Engineer: Which surface does this minibinder cover on the KH-like domain of the GTPase Der from Thermotoga neapolitana?

Target: TKVPSSALNSALQKVLAFTNLPRGLKIFFGLQVDIKPPTFLFFVNNTEKIKEPQKVFLRRLIREYVFPFEGSPIFLKFKKSR

Starting binder: MSEEDIAILARVEGEIDRLVLMLADSDDPEVEIEVYRRAKRLADNAPEAVREILANRINGLKEFVEASMQ

Predicted starting complex, target first:
Amino acid sequence: TKVPSSALNSALQKVLAFTNLPRGLKIFFGLQVDIKPPTFLFFVNNTEKIKEPQKVFLRRLIREYVFPFEGSPIFLKFKKSR
Amino acid sequence: MSEEDIAILARVEGEIDRLVLMLADSDDPEVEIEVYRRAKRLADNAPEAVREILANRINGLKEFVEASMQ
Repeated sequence: TKVPSSALNSALQKVLAFTNLPRGLKIFFGLQVDIKPPTFLFFVNNTEKIKEPQKVFLRRLIREYVFPFEGSPIFLKFKKSR
Repeated sequence: MSEEDIAILARVEGEIDRLVLMLADSDDPEVEIEVYRRAKRLADNAPEAVREILANRINGLKEFVEASMQ
């Protein structure tokens, strides 16, 4: 399943309004870049502050607000701003 | 939103996604600026019904590109 980028980013912005990310970390937007397995690329300002809790948060955000992908891992990729 | 508007949104988002994917493998500021310019043009030329949704998408891209220019 490929999810629309607008659905992903709407969910992201809504959830981030109620989430405390590590200081200095911003997640600007994302999109799905592969289907098997579902793989998401997020554009961020800082990859050093993306640790396992942030990855768990993003996977949960996707499963709960966008699409469950039951029985499948969700892979995450990050692109840092210069 | 009408079925027509939904189809237009999907098409424009696909075009923006393709442009944005150029940034996955490039740190070139000229590429980043051109991707933003083309994505903004697509969003601005879209029908009014989908323009706000696309503008929110473009704002995130703008912030990424601005952060890269620092």

Analyst: It covers a hydrophobic strand surface, a neighboring polar helix and the basic C-terminal end. All structures and outcomes here are computed predictions, not laboratory measurements.

Engineer: True or false: E13A with N45E would outperform the starting design, our first incumbent.

Analyst: False, they are predicted to tie. In helix 1, alanine gives up hydrogen bonds to target S6, while position 45 in helix 2 makes no steady contact either way. New hydrogen bonds from binder R57 to target S5 and the binder's L23 backbone to target K79 may compensate.

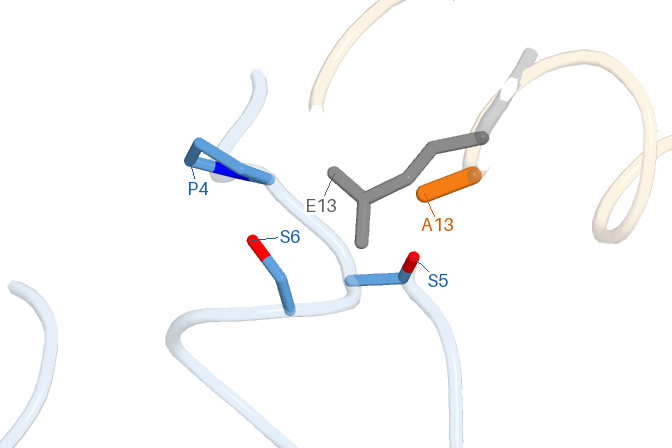
E13A beside target P4, S5 and S6, with the old side chain gray, the new one orange and target residues blue. These views use one predicted model apiece and draw its polar contacts as dashes; the text goes by what most predictions agree on, which may be fewer bonds.

Engineer: Would E13Y make a stronger or weaker binder?

Analyst: Neither; predicted binding is comparable. Tyrosine trades the hydrogen bonds to target S6 for one to N9 and lies against S5 and S6. The target helix seems to tolerate quite different partners.

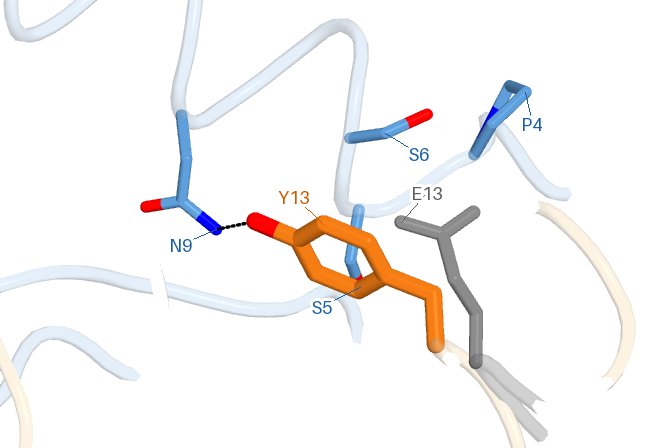
E13Y beside target P4, S5, S6 and N9.

Engineer: Should we expect improvement from L23W, D27Y and A67S?

Analyst: No, expect a large decline. Binder W23 adds contact with target F29, and S67 adds hydrogen bonds to target S81 and R82, but loop residue 27 loses its salt bridge to target K79. That loss may outweigh the gains, though no substitution is isolated.

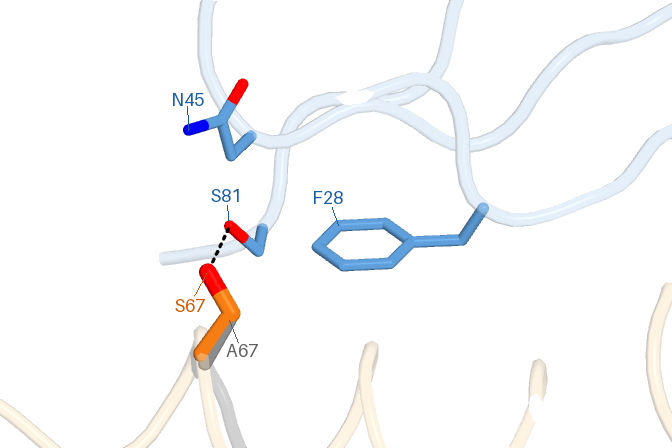
A67S beside target F28, N45 and S81.

Engineer: Does the L21F design bind more tightly?

Analyst: No, predicted binding is weaker. This helix 1 leucine rests on target L31, whereas phenylalanine meets V33 instead. The ring probably fits this part of the strand less well.

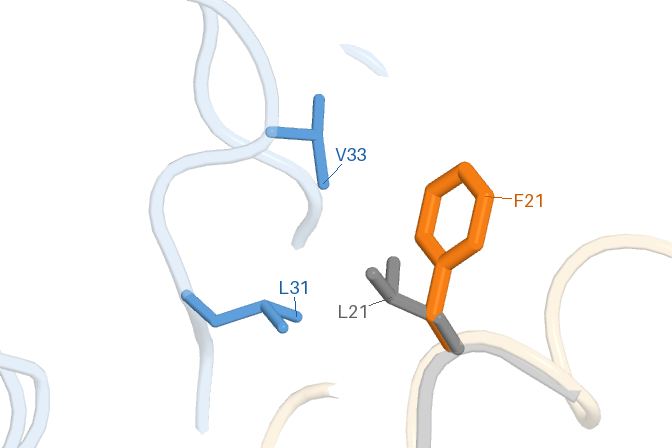
L21F beside target L31 and V33.

Engineer: True or false: P29L would outperform the incumbent.

Analyst: True, by a slight predicted margin, so it carries forward. Both residues, in helix 2, contact target R82. Leucine may better cover the arginine's hydrocarbon stem.

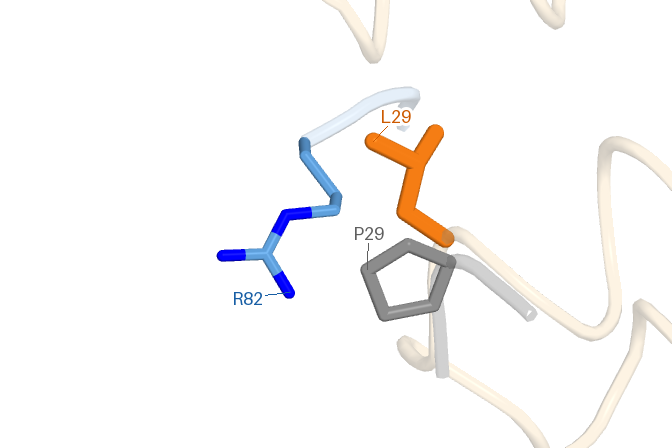
P29L beside target R82.

Engineer: Would A24W, E32R and L61W make it stronger or weaker?

Analyst: Far weaker in the prediction, with no reliable placement of the binder. Beforehand, binder A24 grazes target L41 and K79, E32 grazes target R82, and L61 rests on target F29. Two tryptophans may crowd the interface, and arginine may repel R82.

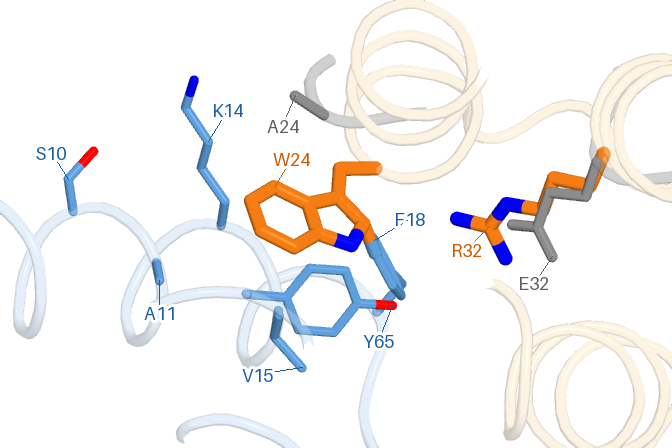
A24W and E32R, with the old binder laid onto the new pose, beside target S10, A11, K14, V15, F18 and Y65.

Engineer: If we introduce S26Y, F64Q and S68I, should the binder improve?

Analyst: No, expect a steep decline, again without a dependable pose. In the incumbent, F64 in helix 3 nestles among target F28, F29, F43, K80 and S81, while binder S26 and S68 hydrogen-bond to target K79 and R82. Putting polar glutamine into that aromatic cluster is a plausible cause, but all three could contribute.

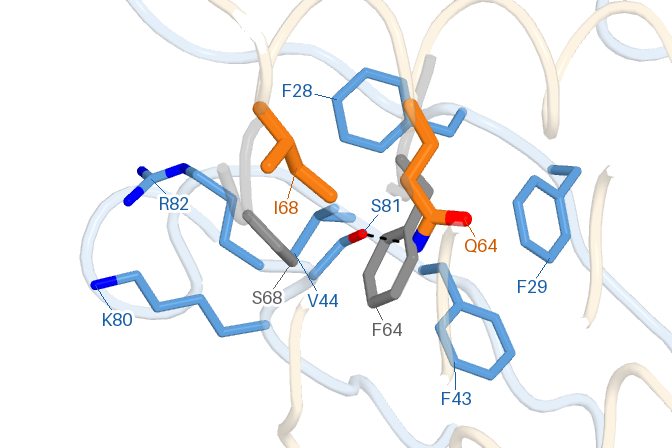
F64Q and S68I beside target F28, F29, F43, V44, K80, S81 and R82.

Engineer: Does S26N with M69A tighten binding?

Analyst: No, modelled binding is essentially unchanged. Loop residue 26 loses its backbone hydrogen bond to target K79, and neither residue at 69 makes steady contact. A new salt bridge from binder E63 to target K26 may offset the loss.

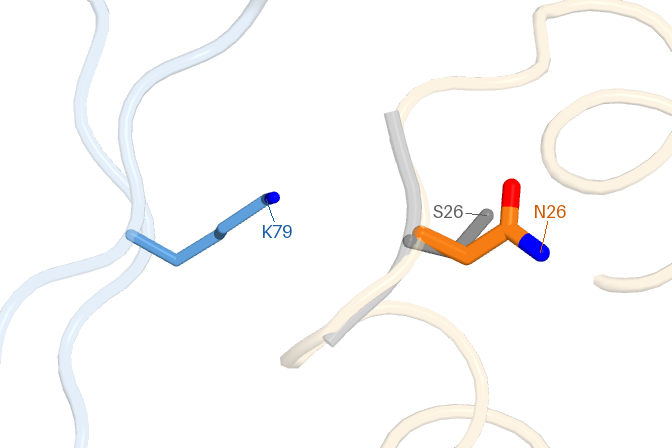
S26N beside target K79.

Engineer: True or false: G60M with S68Y would beat the incumbent.

Analyst: True, it is predicted to be slightly better and takes over. In helix 3, glycine only skims target F28 and F29, whereas methionine reaches N9, Q13 and F29. Tyrosine keeps contact with target R82 but loses serine's hydrogen bond to its backbone. The added packing may narrowly repay that cost.

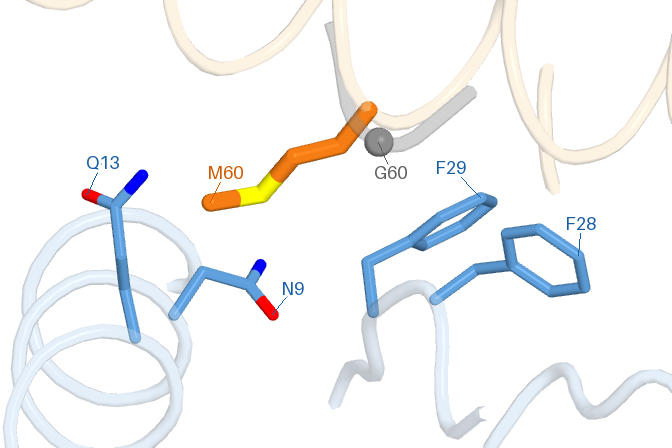
G60M beside target N9, Q13, F28 and F29.

Engineer: Stronger or weaker with S26N, N56P and Y68S?

Analyst: Weaker, by prediction. Binder S68 regains its hydrogen bond to target R82, but positions 26 and 56 lose theirs to target K79 and Q13. Proline, lacking an amide hydrogen, may also distort helix 3.

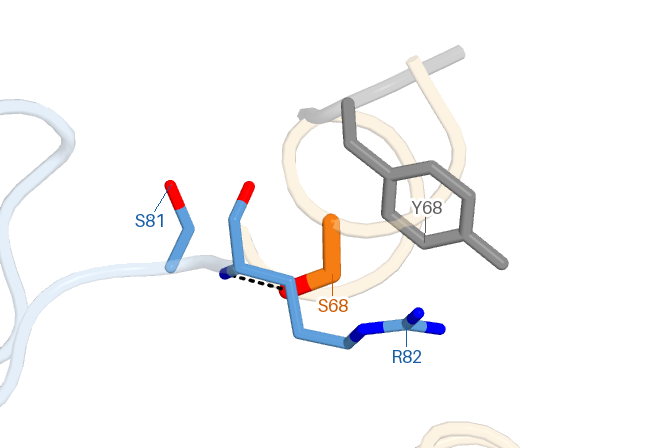
Y68S beside target S81 and R82.

Engineer: Should we expect I53A with R57L to help?

Analyst: No, expect a large decline. In helix 3, position 53 still just brushes target S6, while L57 lies against target S5, S6 and N9, where arginine only grazes S5. Binder E13 loses its hydrogen bond to target S6's backbone, and binder D17 leaves target L31. Helix 1 may shift, but it also gains contacts, so the size of the drop is unexplained.

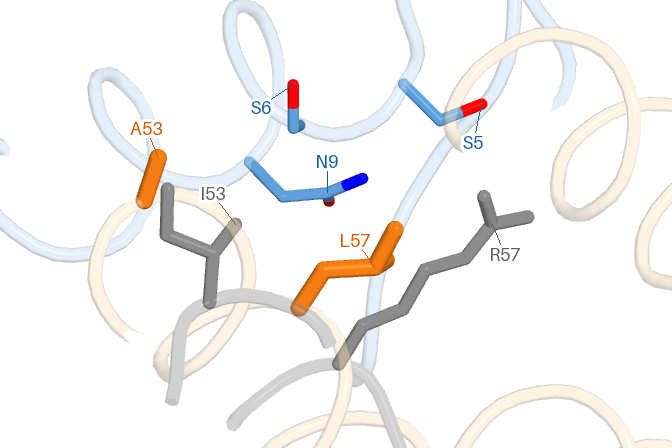
R57L and I53A beside target S5, S6 and N9.

Engineer: Does the design with I53A, M60G and Y68S bind more tightly?

Analyst: Yes, it is predicted to, and it becomes the incumbent. Methionine's packing goes, and serine's hydrogen bond to target R82 returns. These reversions leave I53A as the only difference from the P29L design, which points to alanine as helpful here. It still scarcely reaches target S6, so the effect may be indirect: binder V20 now meets target L31, and binder N56 meets target N9.

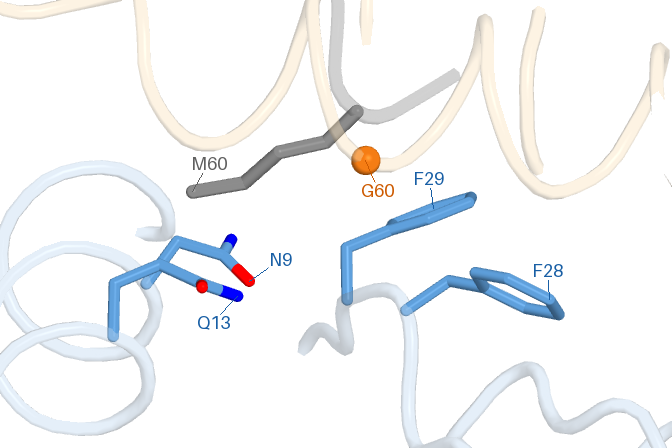
M60G beside target N9, Q13, F28 and F29.

Engineer: True or false: L61I would outperform that design.

Analyst: False, the prediction is a tie, so leucine stays. Both isomers sit against target F29 from helix 3, suggesting that either aliphatic shape suits the ring.

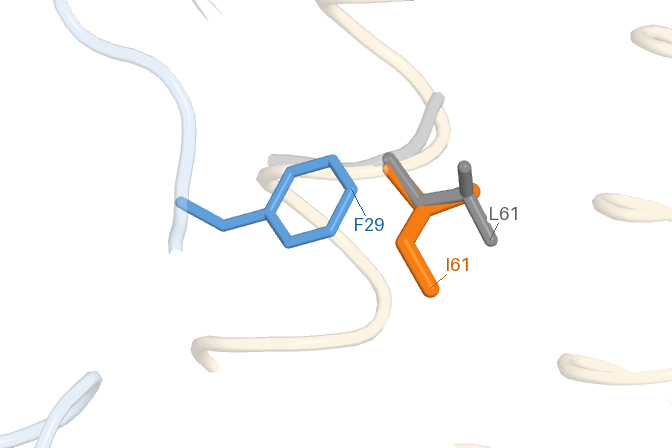
L61I beside target F29.

Engineer: Would you call L29Y with N56S stronger or weaker?

Analyst: Weaker, as modelled. Tyrosine hardly engages target R82, where leucine makes steady contact, and the shorter serine keeps target N9 but loses Q13. Either loss could matter.

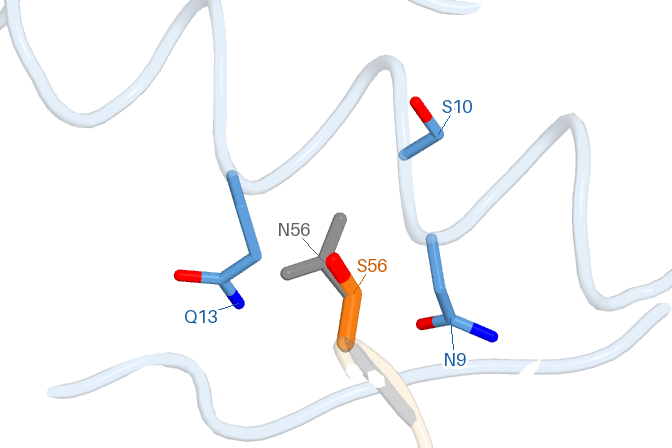
N56S beside target N9, S10 and Q13.

Engineer: If we introduce E13G, should the binder improve?

Analyst: No, expect no meaningful change, and glutamate stays. Glycine loses all the hydrogen bonds to target S5 and S6. Together with the alanine and tyrosine designs, this suggests those bonds add little net benefit.

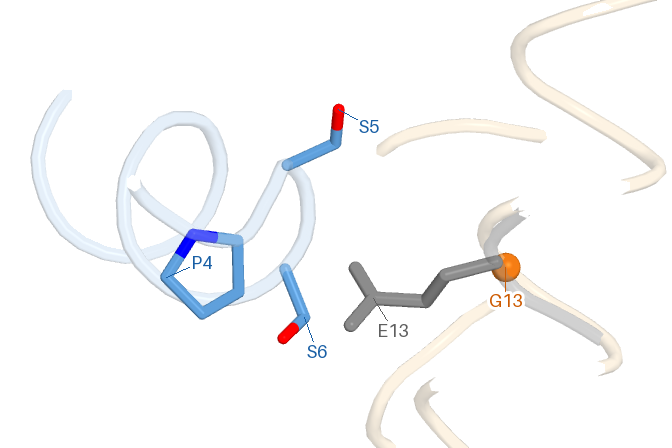
E13G beside target P4, S5 and S6.

Engineer: Does the design with S26N and R57L bind more tightly?

Analyst: Yes, slightly in the prediction, and both carry forward. Position 26 loses its backbone hydrogen bond to target K79. Leucine gives up arginine's contact with target S5 but keeps N9 and F29, and binder D17 gains a possibly helpful salt bridge to target K2. A53 and L57 fare badly alongside binder S26, M60 and Y68, so their effect appears to depend on context.

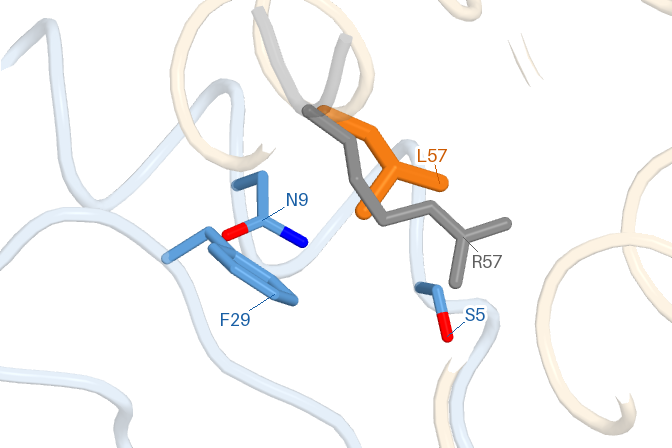
R57L beside target S5, N9 and F29.

Engineer: Which design is best overall?

Analyst: This incumbent, carrying S26N, P29L, I53A and R57L. It is predicted to bind far better than the start, with a confidently modelled interface.

Its sequence: MSEEDIAILARVEGEIDRLVLMLADNDDLEVEIEVYRRAKRLADNAPEAVREALANLINGLKEFVEASMQ

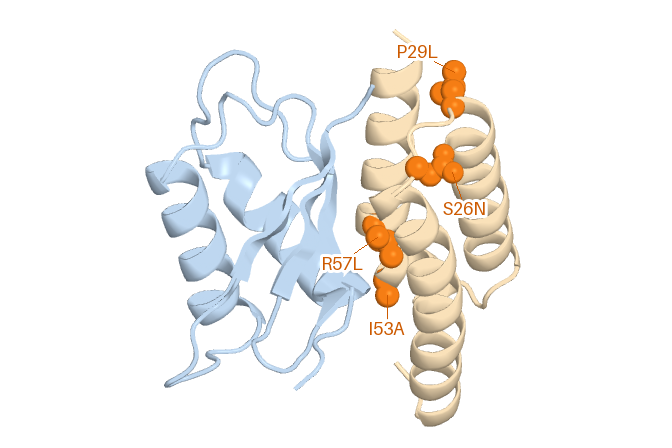
The final complex, with the target pale blue, the binder pale orange and side chains that differ from the start as orange spheres.

Engineer: What does this target want from a binder?

Analyst: The predictions favor a hydrophobic center: aromatic F64 and aliphatic V20, L21, L23 and L61 on the binder, covering target F28, F29, L31, V33 and F43. Around it, acidic binder D17 and D27 pair with target K2 and K79, binder L29 and S68 hold target R82, and polar N56 faces the target helix. Small A53 and aliphatic L57 suit the binder with N26, G60 and S68, while position 13 is permissive.

They disfavor phenylalanine at binder position 21. With less certainty, since these substitutions come in groups, they also argue against tryptophans in the center, a polar residue at 64, losing the acid at 27, tyrosine at 29, and proline or serine at 56.